# Designing a minibinder for a lactococcin 972 family bacteriocin

The target, from Agathobacter rectalis, has this sequence: MMGLKGKLGTALLSASMLGMLIGTPVQAASSVSGKINSSTCSGSVSYAYAPGGACNGIQAKTIFGNGGTLKVKATVYYKVNGKSYTNQASDSSRGGGVSAIARNKDFGNVYGGTGWHYIKSGAYTWENNTKIGTTW

The 66-residue binder starts as: DVVSGDAAALLRRLKDLARRSYRRKGLSRADLQRDLAMLDAASKSRGVLFPFKVDGEPRLYRFIAQ

Co-folded model of the target and the binder:
Amino acid sequence: MMGLKGKLGTALLSASMLGMLIGTPVQAASSVSGKINSSTCSGSVSYAYAPGGACNGIQAKTIFGNGGTLKVKATVYYKVNGKSYTNQASDSSRGGGVSAIARNKDFGNVYGGTGWHYIKSGAYTWENNTKIGTTW
Amino acid sequence: DVVSGDAAALLRRLKDLARRSYRRKGLSRADLQRDLAMLDAASKSRGVLFPFKVDGEPRLYRFIAQ
């Protein structure tokens, strides 16, 4: 079941499918997959690292090999002196994949992140969320 | 799979790994200092899980004050 969280653009999986799950977002995993017209699509979120090894960001990817309008938004959550902050990066593509990396600021300690994933391909829309690390 | 350690000892170890990574990749000393500063900041967070990746395997680390 695809989850929708906060950004309901919703439509439907096909003309025969009624949106069965409205409202309560489910807890997201660090990767999710689905099908659009029998072809696999996916979203993922992962840590991004500086060359010295420290985590300095969050990468999110949206993948659908048949293409369409693909969008992604990465959100990084980090702490500076005990206080929490966020940063975001987004991108879109007409190809089969798109990614974005949101990076910490001020030497912040990354503790988690989210991905938002969107695909529109013909009449079909797929939207989902991913999460890694600690909730806020 | 969490690597826990005394904060001072673990910080030294992670900084050594960062220095070796920069040396191996031929990367700038100025950028290294930024990475070392991130490790300094991370070591001040007690009990917080800190993702770190050198040599291909990401791991979670925890700095403990004992």

The site centres on the target's loop from P51 to C55, which contains a pair of glycines. Around it lie the target's strand residues Y47, Y49 and N56, and F107 on another loop. All structures and binding effects here are predictions, not laboratory measurements.

Each mutant is built from and compared with the reference, the best design so far. Residues belong to the binder unless assigned to the target.

## 1. F52Y

F52, on strand 2, rests against target G52, G53 and A54. Should F52Y go into the next round?

No; it is predicted to undermine binding severely. No reliable complex emerges, perhaps because the added hydroxyl, fixed on a rigid ring, finds neither room nor a partner.

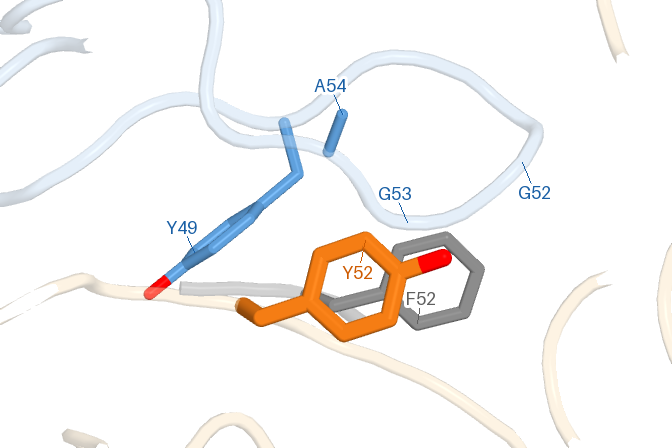
F52Y with target Y49 and G52–A54, showing the old side chain in gray, the new in orange and target residues in blue. These views use one predicted model apiece and draw its polar contacts as dashes; the text follows the consensus of the predictions, so the two can differ.

## 2. A42Q

A42, on helix 2, makes no lasting contact with the target. Is A42Q a stronger or weaker binder than the reference?

Stronger, by prediction, so it becomes the reference. Q42 hydrogen-bonds to the backbone of target C55 and G108, lies against target G108 and N109, and bonds to the latter through its own backbone. L39 now meets target A54 in place of M38, and A41 reaches target F107. The longer polar side chain probably helps by bridging two target segments.

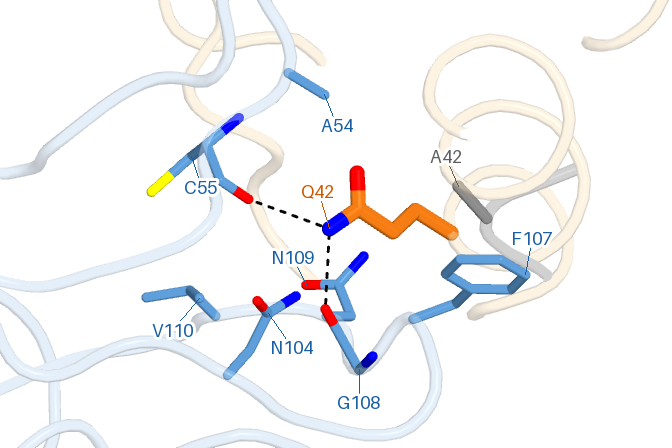
A42Q with target A54, C55 and F107–V110.

## 3. L49H + P51G

Loop residue L49 only grazes target N109 and V110. P51, on strand 2, sits against target Y47, Y49 and C55 and shares a backbone hydrogen bond with that cysteine. How does L49H + P51G fare against the reference?

It fares far worse in the model, with no dependable placement. Losing proline's rigid ring may loosen the strand, though histidine could also contribute.

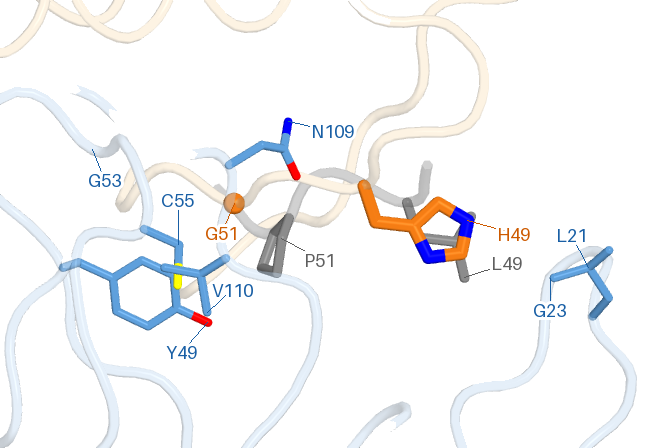
L49H + P51G with target Y49, C55, N109 and V110.

## 4. Q42R

Q42 links the backbone of target C55 and G108. Does Q42R affect binding?

It doesn't appear to in the prediction, and glutamine stays. Arginine keeps those bonds and adds the backbone of target F107, while L39 and F50 lose touch with target A54. Either long hydrogen-bond donor seems to suit this spot.

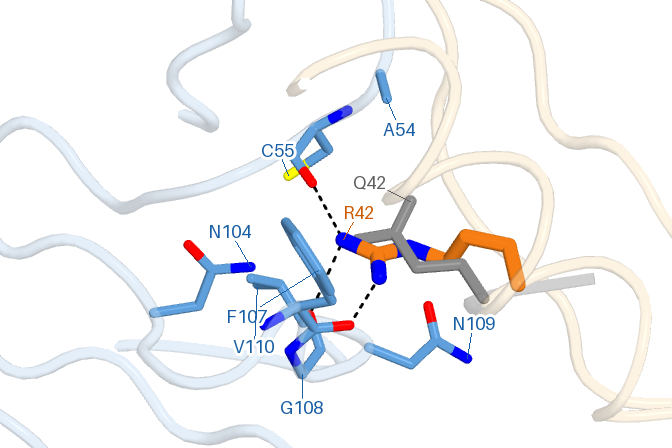
Q42R with target C55 and F107–N109.

## 5. Y22N

Y22, on helix 1, covers target P51 and G52. Does Y22N sacrifice binding strength?

Yes, a great deal of predicted strength is lost, and the binder's position becomes uncertain. Aromatic rings stack well on proline, and asparagine is probably too small and polar to do that job.

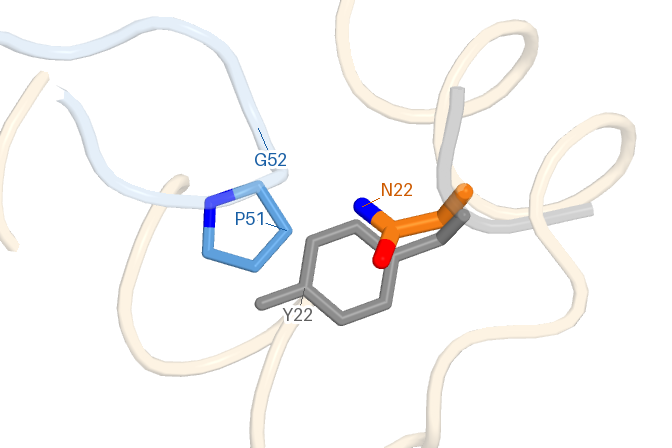
Y22N with target P51 and G52.

## 6. A37G + P51V

A37, on helix 2, touches target F107, while P51 nestles against target Y47, Y49 and C55. Should A37G + P51V be carried forward?

No; modelled binding falls sharply, leaving no credible arrangement. Glycine can destabilize a helix and valine lacks proline's backbone constraint, so either may be responsible.

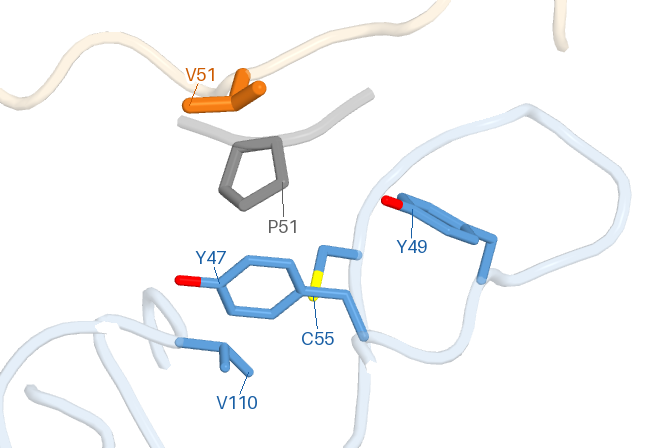
P51V with target Y47, Y49, C55 and V110.

## 7. P51T + K53H

Like P51, K53 leans on target Y49, and its backbone pairs with that of target G53. Is P51T + K53H stronger or weaker than the reference?

Much weaker, the model suggests, and it cannot be placed reliably. Changing both residues may unsettle strand 2, but their effects cannot be separated.

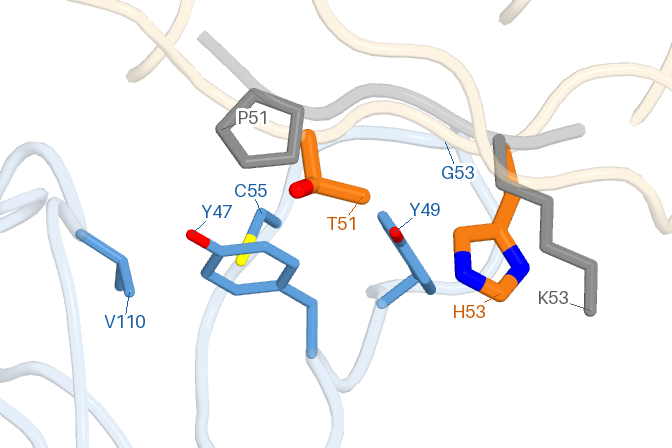
P51T + K53H with target Y47, Y49, G53 and C55.

## 8. L39K

L39, on helix 2, contacts target A54. How does L39K compare with the reference?

Its predicted binding is far poorer, with no convincing complex. A charged side chain is probably costly in this nonpolar spot.

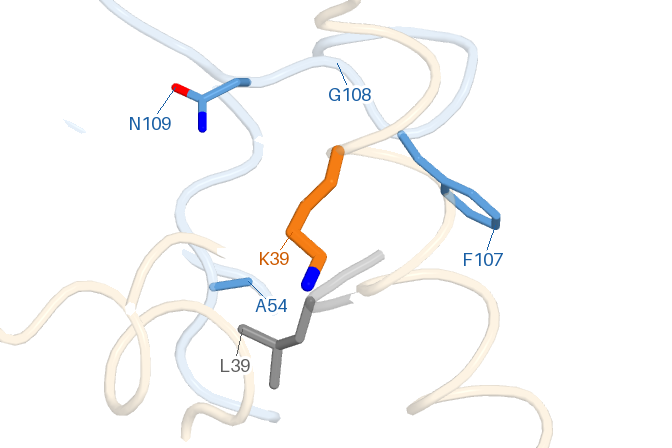
L39K with target A54 and F107–N109.

## 9. D35L + K53R

D35, on helix 2, hydrogen-bonds to the backbone of target G52, and K53 contacts target Y49 and G53. Does D35L + K53R affect binding?

It seems to: computed binding weakens greatly, and no trustworthy pose remains. Leucine's side chain cannot hydrogen-bond, a plausible cause, though the bulkier arginine may matter too.

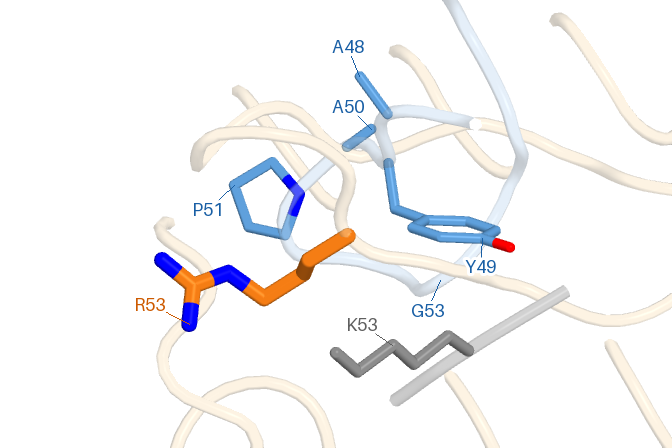
K53R with target A48–P51 and G53.

## 10. A18L + R62M

A18, on helix 1, sits against target G52, whereas R62, on strand 3, has no persistent target contact. Does A18L + R62M cost binding strength?

Yes, heavily, according to the model, which finds no firm placement. Leucine may crowd the target loop, or losing arginine may disturb the binder itself.

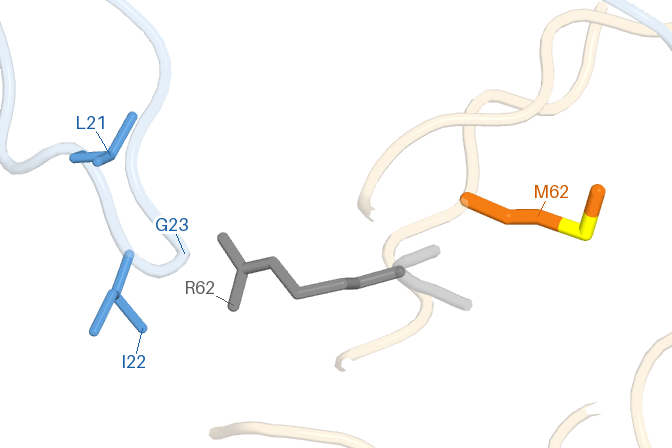
R62M with target L21, I22 and G23.

## 11. L27E + L39F

Loop residue L27 touches target P51, and L39 touches target A54. Should L27E + L39F go into the next round?

No; it is expected to bind far less well, and its docking is unresolved. Added charge beside the target's proline or added bulk beside its alanine could each spoil the fit.

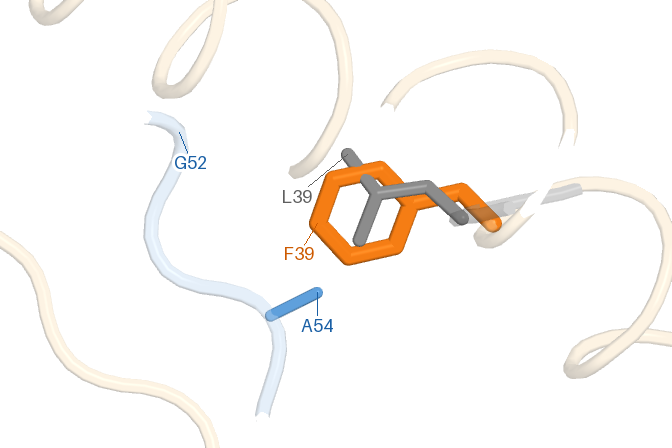
L39F with target G52 and A54.

## 12. A37P + A41V

A37 and A41 both face target F107 from helix 2. Is A37P + A41V a stronger or weaker binder?

Far weaker, by prediction, with no well-defined complex. Proline interrupts a helix's hydrogen bonding and branched valine suits helices less than alanine, so the helix may be distorted.

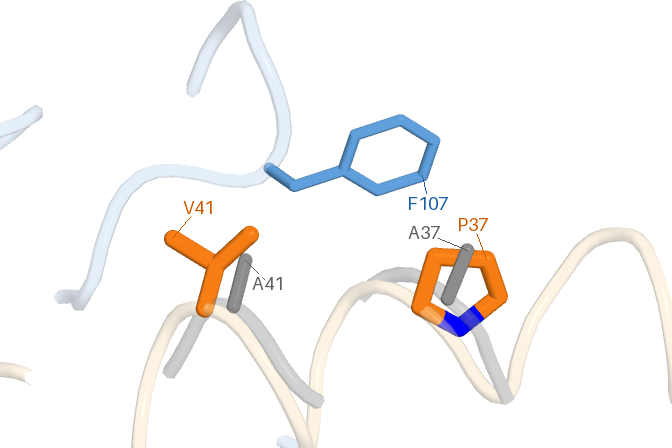
A37P + A41V with target F107.

## 13. R62K

R62 has no steady hold on the target. How does R62K fare against the reference?

It fares worse in the model. K62 makes no steady contact either, yet Q42 and P51 lose their hydrogen bonds to target C55, and F50 leaves target A54. Direct contacts don't explain this; arginine may help shape the binder.

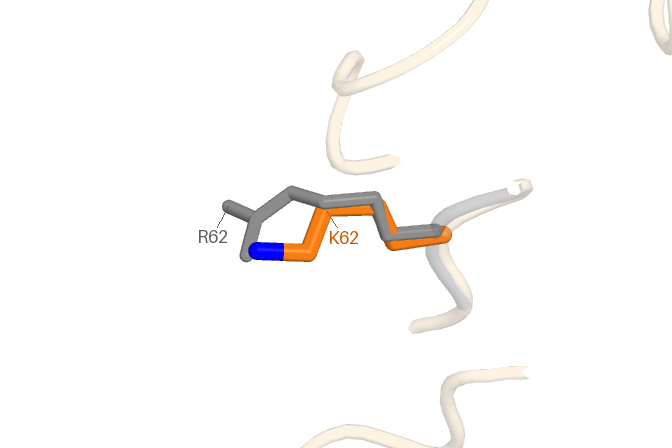
R62K, with no target residue near enough to draw.

## 14. P51M + R62V

P51 lies against target Y47, Y49 and C55, while R62 makes no regular contact. Does P51M + R62V change binding?

It seems to: predicted binding drops steeply, and the pose is unreliable. Every mutant lacking P51 has done this, although each carries a second substitution, here at a position already shown to be sensitive.

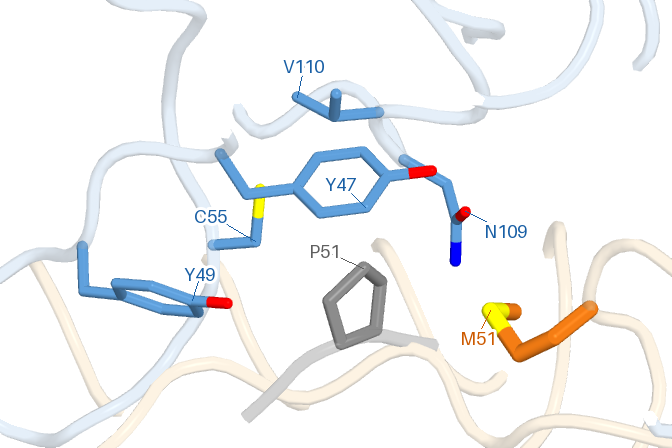
P51M with target Y47, Y49, C55, N109 and V110.

## 15. S45N + P58E

Loop residue S45 touches target N109, and P58, on strand 3, touches target Y49. Does S45N + P58E sacrifice binding strength?

No, predicted strength improves, and this becomes the reference. N45 keeps target N109, reaches target K79 and hydrogen-bonds to the backbone of target N81 and G82. E58 still lies against target Y49 and now hydrogen-bonds to it.

Elsewhere, K25 bonds to the backbone of target P51, F50 moves from target A54 to N109, and binder P51 loses its bond to target C55. The new polar contacts probably outweigh the losses, but neither substitution can be credited alone.

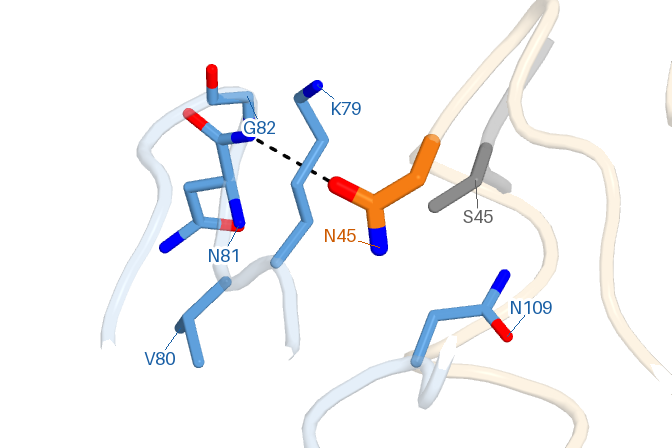
S45N with target K79–G82 and N109.

## 16. K25E + D35E

K25, on helix 1, hydrogen-bonds to the backbone of target P51, and D35 to that of target G52. Should K25E + D35E be carried forward?

Yes; it boosts modelled binding and becomes the reference. E25 has no lasting contact, and S21 also loses its bond to target P51. E35, however, fits against target A50, G52 and A54 and bonds to the backbone of target G52, G53 and A54. Glutamate's extra carbon plausibly brings its carboxylate within reach of the loop's NH groups, though K25E may contribute too.

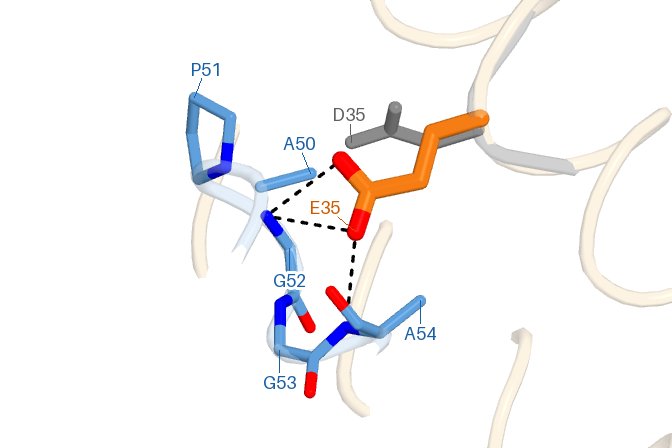
D35E with target A50–A54.

## 17. A37S + E58N

A37 touches target F107, and E58 both rests on and hydrogen-bonds to target Y49. Is A37S + E58N stronger or weaker than the reference?

Weaker, the model says. S37 still touches target F107, while N58 keeps the hydrogen bond but no longer lies against the tyrosine. The shorter, uncharged side chain may be responsible, as may serine's polarity beside a phenyl ring.

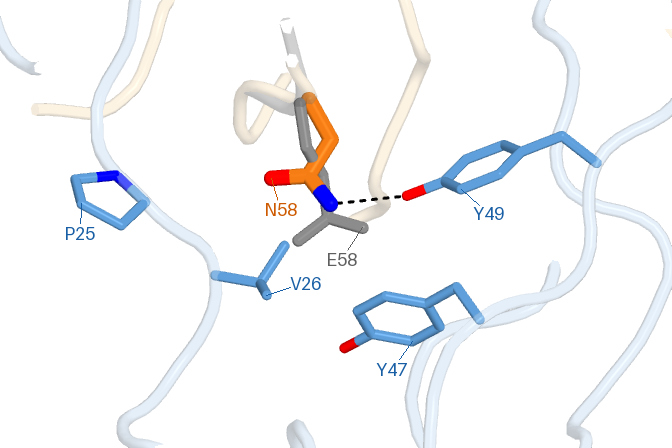
E58N with target P25, V26, Y47 and Y49.

## 18. F52K

F52 now rests on target G53 and A54. How does F52K fare against the reference?

Its predicted binding is worse. K52 retains target G53 and bonds to the backbone of target G52, but loses target A54. Flexible lysine may accommodate a polar tip more easily than tyrosine did, yet neither seems to match phenylalanine's nonpolar fit.

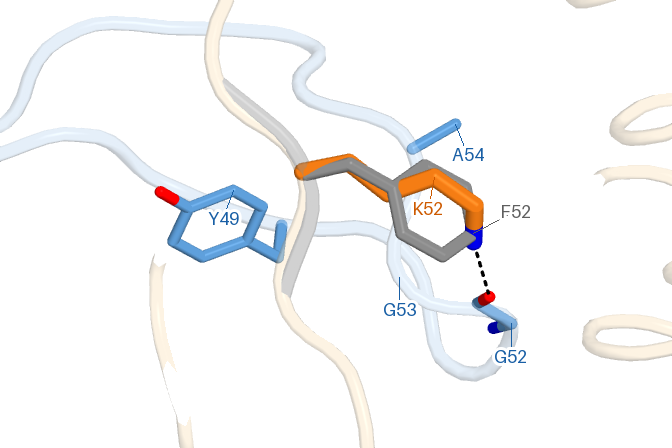
F52K with target Y49 and G52–A54.

## 19. F50R

F50, on strand 2, lies against target N109. Does F50R affect binding?

It seems to: computed binding weakens markedly. R50 merely brushes target N109, N45 loses target K79 and N81, and V48 loses target Y111. The phenyl ring may brace the neighbouring binder loop.

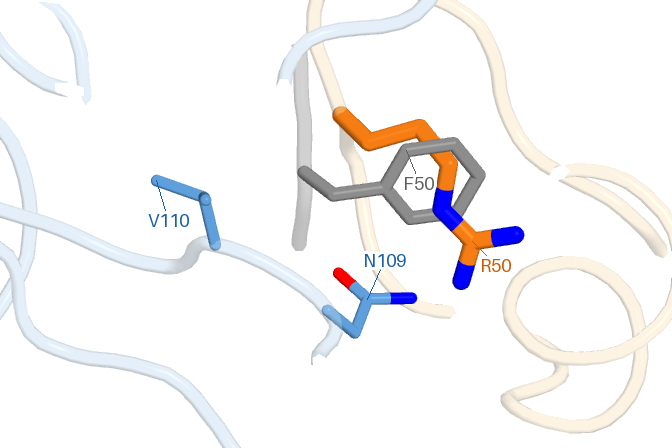
F50R with target N109 and V110.

## What this target wants from a binder

The best design carries K25E + D35E + A42Q + S45N + P58E. Its modelled interface is confident, and its predicted binding is far better than the starting design's.

Its sequence is: DVVSGDAAALLRRLKDLARRSYRREGLSRADLQRELAMLDAQSKNRGVLFPFKVDGEERLYRFIAQ

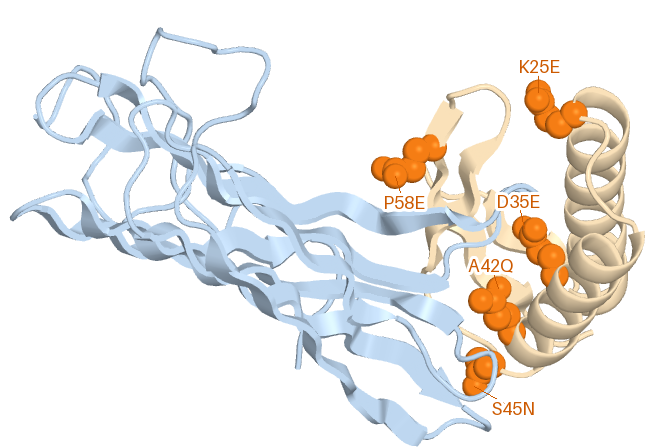
The final complex, with the target pale blue, the binder pale orange and side chains changed from the start as orange spheres.

The predictions favor polar side chains long enough to reach the target's exposed backbone: glutamate at 35 for the target's glycine-rich loop, glutamine or arginine at 42 for target C55 and G108, and asparagine at 45 for target N81 and G82. Glutamate at 58 suits target Y49. Only position 42 was tested alone among these.

They also favor keeping the snug, largely nonpolar contacts: aromatic Y22 over target P51, F52 and L39 by target A54, and F50 against target N109. Evidence from paired substitutions supports retaining P51 and K53 by the target's tyrosines, A18 and L27 by its central loop, and small, helix-friendly A37 and A41 against target F107.

The changes to avoid, by these predictions, are charge at 39, 50 or 52, a hydroxyl on F52, a small polar residue at 22 and helix breakers in helix 2. R62 is also worth keeping, even though it has no steady contact with the target.